The target was a tRNA-specific adenosine deaminase from Sphaerotilaceae, a member of the enzyme family that converts adenosine to inosine in tRNA. Its binding site lay across the face of a helix and the neighbouring strands.

Target sequence: MNADAEQALRDEAHMRLALDQAHNAWLAGEVPVGAVIVHRGQVLATGYNRPITTNDPTAHAEIVALRHAATLLGNYRLPDCELFVTLEPCAMCAMALMHARFSRIVFATADPKTGAAGSVVDLFAQPLLNHHTRLQGGVLADPASRMLREFFAERRAQARERRAIRQGRIPVGEATELSPHDVQPHDL

The starting design was a 66-residue minibinder: QEKEEMERILKFAKREYRRFRRKNKKRYPEDSNKFKRAVIRDFREVLEERGFDYDKVFAKLYVLRQ

All structures and outcomes described here were predicted computationally, and none was measured experimentally.

At the start, the binder's second helix laid N33, K36, R37, I40 and R41 over a target patch formed by H23, W26 and L27. From the third helix, Y54 hydrogen-bonded to target N24 and D55 engaged target Y48 and R50. Further along, binder F58 rested on target Q21, binder Y62 on target L17 and D20, and binder V63 and Q66 on target V43. Each mutant was made from the current lead, the best design up to that point, and compared with it.

With R to E at position 44, the complex was predicted to be less stable. Binder R44, in the second helix, had only grazed target N24 and Y48, yet the glutamate mutant could not be placed reliably on the target. Such light contact explained little, although a negative charge may have been unwelcome near the binder's own D55, which also met Y48. The mutation was dropped.

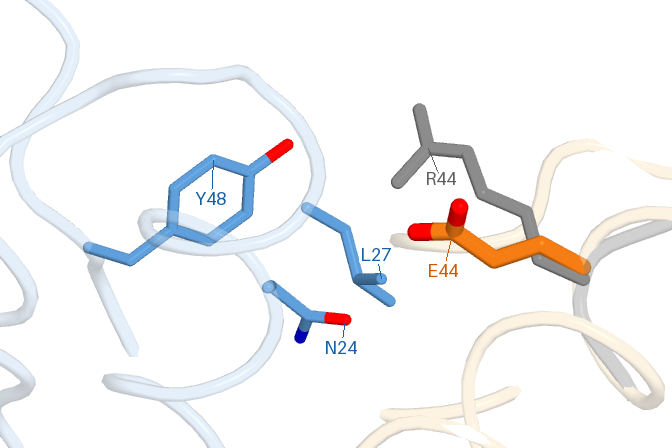
R to E at position 44, overlaid on the earlier design's pose, with the old side chain in gray, the new one in orange and target N24, L27 and Y48 in blue. In every panel, a dashed line is a polar contact in that particular model; a bond that most other predictions lack is treated as absent in the text.

The predicted consequence of R to D at position 41 was weakened binding. Binder R41 had lain against target L27, and with aspartate no dependable binding mode emerged. Arginine's long aliphatic stem can cover a leucine, which a short, charged aspartate probably could not do. R41 stayed.

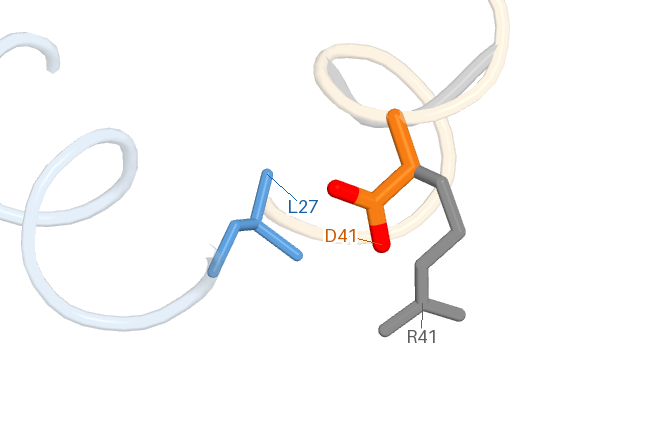
R to D at position 41, overlaid on the earlier pose beside target L27.

The mutant with R to M at position 65, set against the current lead, was modelled as a stronger binder. Neither side chain made lasting contact with the target from this spot at the end of the third helix, so the contacts did not explain the gain. This mutant became the current lead.

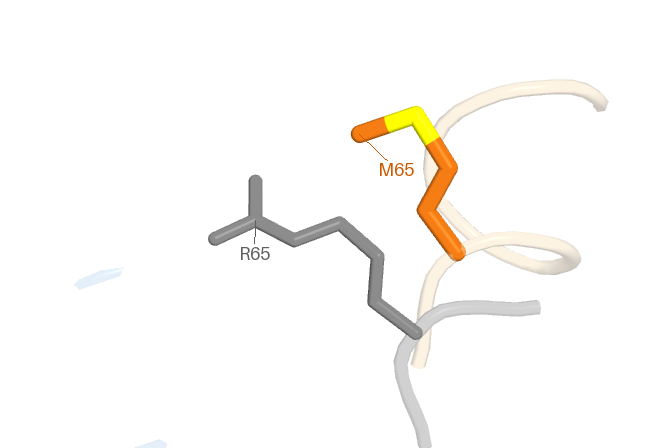
R to M at position 65, with no target residue near enough to draw.

Once the binder acquired D to Q at position 55, the computed complex was less stable. Binder D55 had formed a hydrogen bond with target Y48 and a salt bridge with target R50, whereas the mutant's placement was uncertain. Glutamine can still hydrogen-bond but is longer and neutral, suggesting that the charge or the reach of aspartate mattered. D55 was retained.

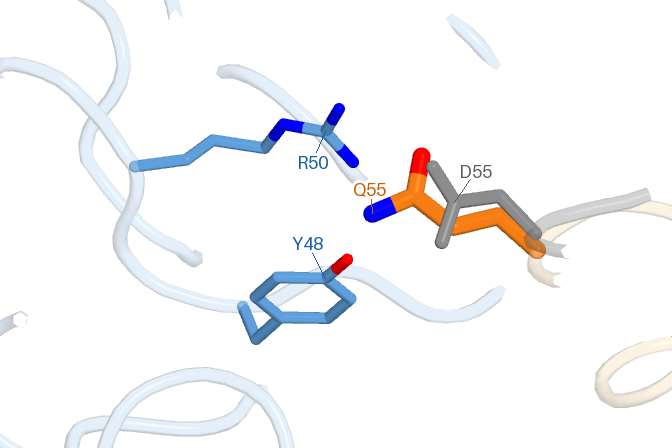
D to Q at position 55, superposed on the earlier pose with target Y48 and R50.

Combining D to F at position 55 with Q to N at position 66 greatly weakened predicted binding. No convincing complex formed, and the pair was discarded. Phenylalanine could not reproduce the polar bonds from D55 to target Y48 and R50, while asparagine shortened the binder's terminal residue, which in the current lead touched target L17. Losing the carboxylate again was a plausible cause, though the two effects were not separated.

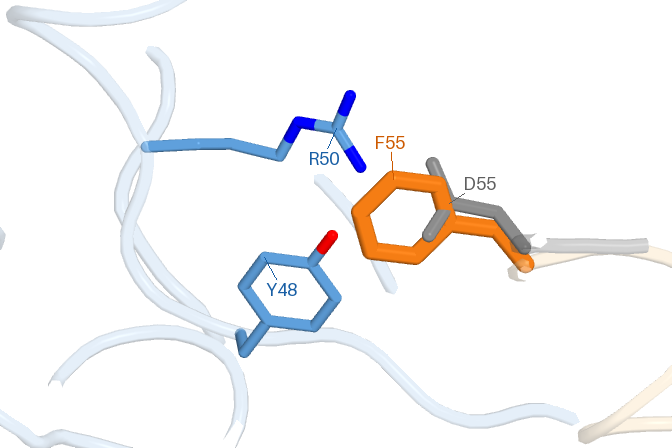
D to F at position 55, superposed on the earlier pose with target Y48 and R50.

The mutant carrying R to Q at position 44, F to L at position 58 and V to K at position 63 was predicted to bind far more weakly than the current lead. In that lead, binder R44 hydrogen-bonded to target Y48, F58 leaned on target Q21 and V63 sat against target V43. The mutant had no well-defined position on the target and was set aside. Removing the arginine, shrinking the aromatic residue or putting a charge beside a valine could each have contributed.

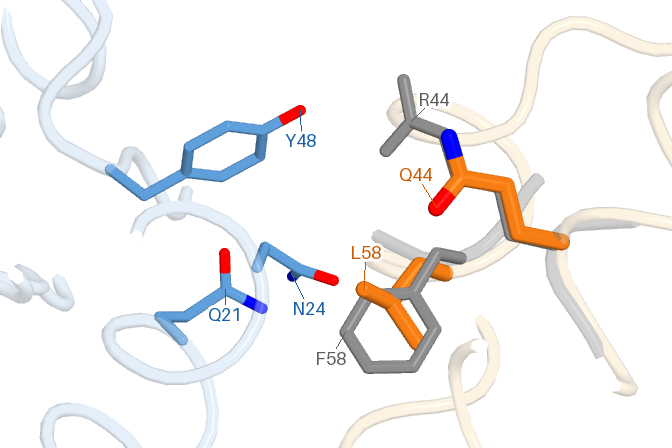
R to Q at position 44 and F to L at position 58, overlaid on the earlier pose near target Q21, N24 and Y48.

With N to S at position 33 and R to I at position 37, the complex was expected to be about as stable as before. Binder S33 kept asparagine's hydrogen bond to target H23 but packed against W26 instead of H23. Binder I37 covered target H23 and W26 as arginine had, without reaching L27. Elsewhere, binder I40 gained contact with target N24 and binder Y62 with target T46, so gains and losses may have cancelled. The current lead was unchanged.

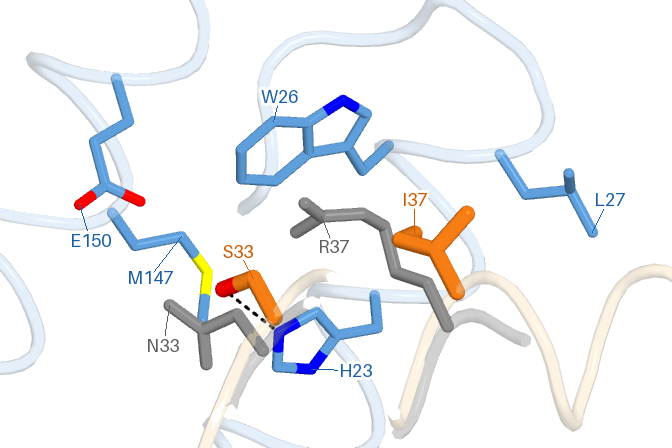
R to I at position 37 and N to S at position 33, with target H23, W26, L27, M147 and E150.

The modelled consequence of A to H at position 59 with Y to L at position 62 was strengthened binding. On the third helix, A59 had scarcely reached target T46. Histidine hydrogen-bonded to that threonine and to the backbone of target L44, and nestled against target A45 and H68. Leucine gave up tyrosine's hydrogen bonds to target D20 and the L17 backbone, settling against the nonpolar L17 and V43. The binder shifted, and its Q66 gained packing and a backbone hydrogen bond with target V43. Fuller engagement of the strands probably helped, though neither mutation was tested alone. Both were carried forward.

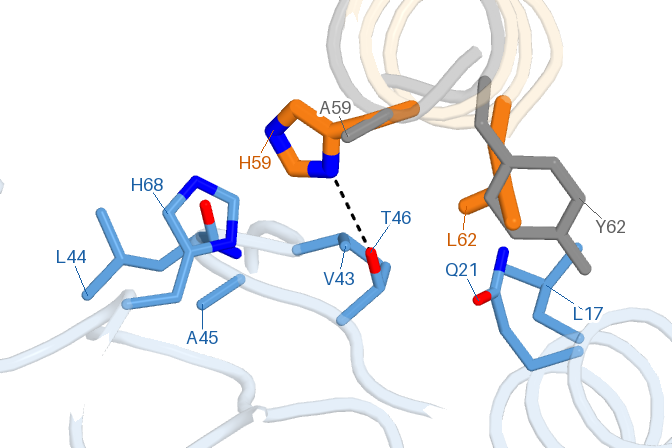
Y to L at position 62 and A to H at position 59, with target L17, Q21, V43, L44, A45, T46 and H68.

Against the current lead, the mutant with F to L at position 43 was a far weaker predicted binder. Binder F43, in the second helix, had no persistent target contact, yet with leucine the complex could not be modelled with confidence. The contacts gave no explanation, but the ring may have supported the binder's own fold. F43 was kept.

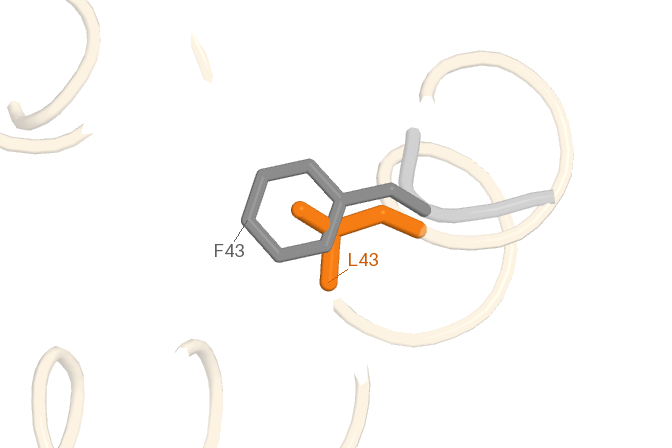
F to L at position 43, overlaid on the earlier pose, with no target residue close enough to show.

When the binder acquired K to M at position 14, the complex was computed to be much less stable. K14 sat in the first helix without a steady partner on the target, and the mutant lacked a reliable binding mode. Any role for the lysine was presumably indirect. The mutation was rejected.

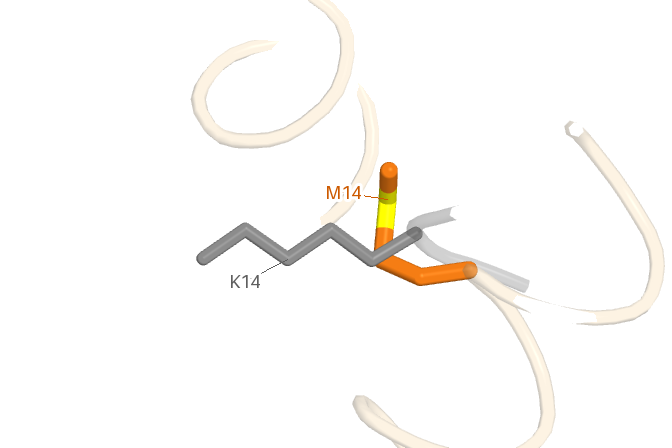
K to M at position 14, with no target residue within drawing range.

Pairing K to I at position 36 with R to V at position 37 sharply weakened predicted binding. Binder K36 had lain on target H23, and R37 had stretched across target H23, W26 and L27. The mutant could not be docked convincingly and was dropped. Short, beta-branched residues have less reach and suit helices less well, but isoleucine at 37 had been tolerated in an earlier pair. The cause could therefore have been position 36, the smaller valine or the combination.

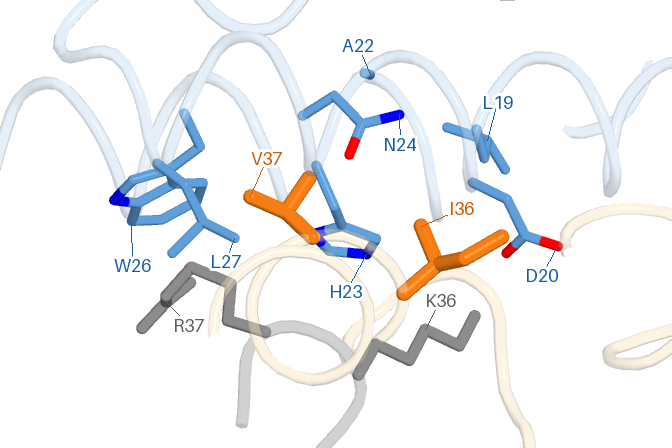
R to V at position 37 and K to I at position 36, overlaid on the earlier pose near target residues including D20, H23, W26 and L27.

The mutant with E to G at position 30 was predicted to bind more strongly than the current lead. This binder loop position made no sustained target contact before or after. Nearby, however, binder K36 gained a salt bridge with target D20, and binder R37 a hydrogen bond to target H23. Glycine may have relaxed the loop and let the second helix seat better. G30 was carried forward.

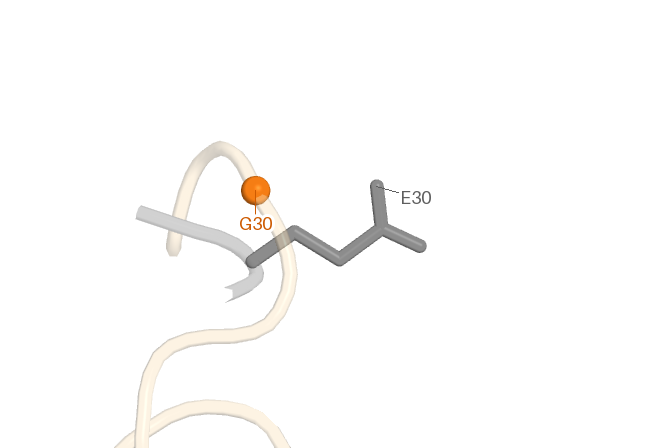
E to G at position 30, with no target residue near enough to draw.

With R to K at position 27 and N to S at position 33, the modelled complex was about as stable as before. Position 27, in the binder's first helix, kept its charge and still had no regular target partner. Binder N33 had touched target H23 and hydrogen-bonded to target E150, while serine only brushed H23, suggesting that the E150 bond was dispensable. Neither mutation was adopted.

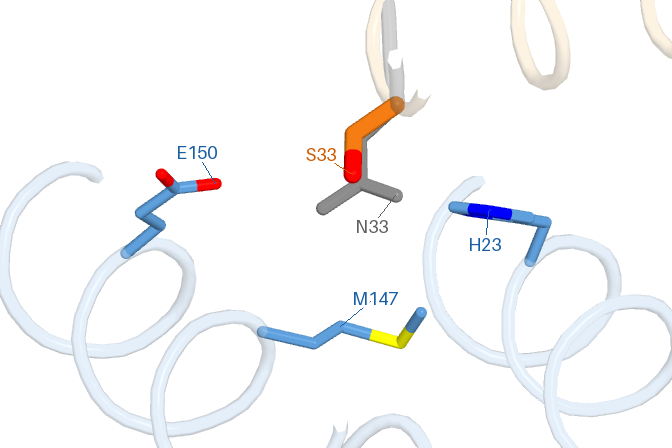
N to S at position 33, with target H23, M147 and E150.

The expected consequence of I to F at position 40 with F to Y at position 52 was stronger binding. Binder I40 had contacted target H23 and L27, whereas phenylalanine lay against D20 and H23. The hydrogen bond from binder R37 to target H23 was lost, and loop position 52 had no stable target contact in either form. The broad ring at 40 may have covered the target helix better, but an indirect contribution from Y52 could not be excluded. Both entered the current lead.

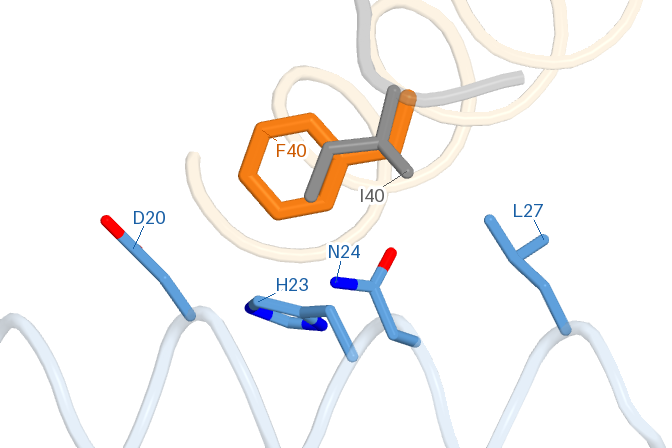
I to F at position 40, with target D20, H23, N24 and L27.

The mutant combining N to Y at binder position 24, N to G at position 33 and K to G at position 60 was computed to be a stronger binder than the current lead. Positions 24 and 60 held no steady target contact before or after, and G33 only skimmed target H23, giving up asparagine's packing there and its bond to target E150. Elsewhere, binder K36 added packing on target D20, and binder R37 and R44 regained hydrogen bonds to target H23 and Y48, respectively. Binder H59 lost its bond to target T46. A better-seated second helix might have explained the gain, which could not be assigned to any one mutation. All three were kept.

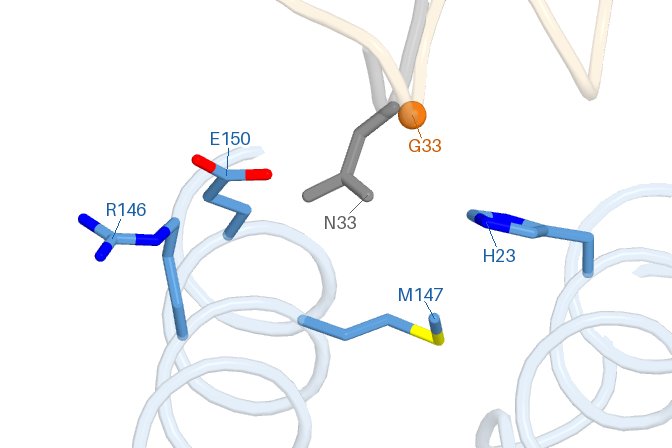
N to G at position 33, with target H23, R146, M147 and E150.

With R to F at position 37, the complex was predicted to be less stable. Phenylalanine still lay on target W26 and L27 but lost arginine's packing and hydrogen bond with H23. Binder R44 traded its bond to target Y48 for packing on L27, and binder H59 switched from packing against target T46 to hydrogen-bonding with it. Since the tolerated isoleucine had kept contact with H23, losing that residue was a plausible cause. R37 remained.

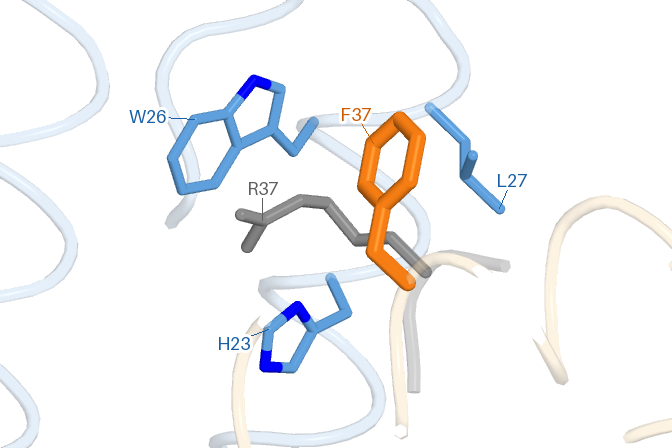
R to F at position 37, with target H23, W26 and L27.

The best design overall carried Y24, G30, G33, F40, Y52, H59, G60, L62 and M65. It had a confidently modelled interface and was predicted to bind far better than the starting design.

Its sequence: QEKEEMERILKFAKREYRRFRRKYKKRYPGDSGKFKRAVFRDFREVLEERGYDYDKVFHGLLVLMQ

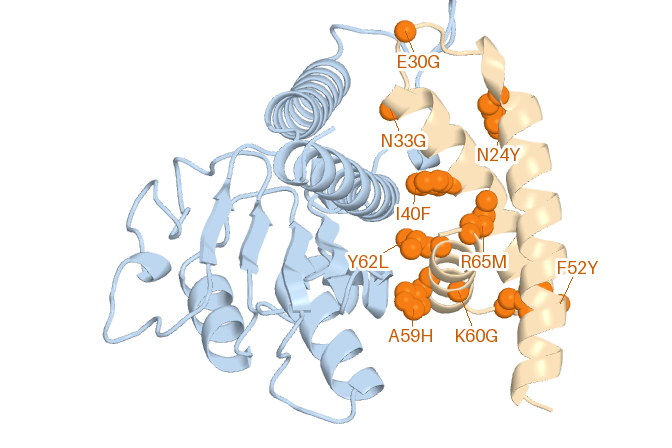
The whole final complex, with the target in pale blue, the binder in pale orange and side chains that differ from the start as orange spheres.

Taken together, the predictions favored a binder that held both the target helix and the adjacent strands. On the binder's second helix, they favored long, basic side chains: K36 paired with target D20, R37 spanning target H23, W26 and L27, R41 over target L27, and R44 bonded to target Y48. An aromatic F40 against target D20 and H23 accompanied one of the gains. On the third helix, the preferred arrangement had Y54 bonded to target N24, an acidic D55 facing target Y48 and R50, a polar ring at 59 against target L44 to T46 and H68, and an aliphatic L62 on target L17 and V43. The terminal Q66 met target Q42 and V43.

The predictions disfavored acidic residues at binder positions 41 and 44, loss of the carboxylate at 55, phenylalanine at 37, and beta-branched residues at 36 and 37 together. Position 33 tolerated small residues. Away from direct contact, they favored glycine at binder position 30 and keeping K14 and F43 in place.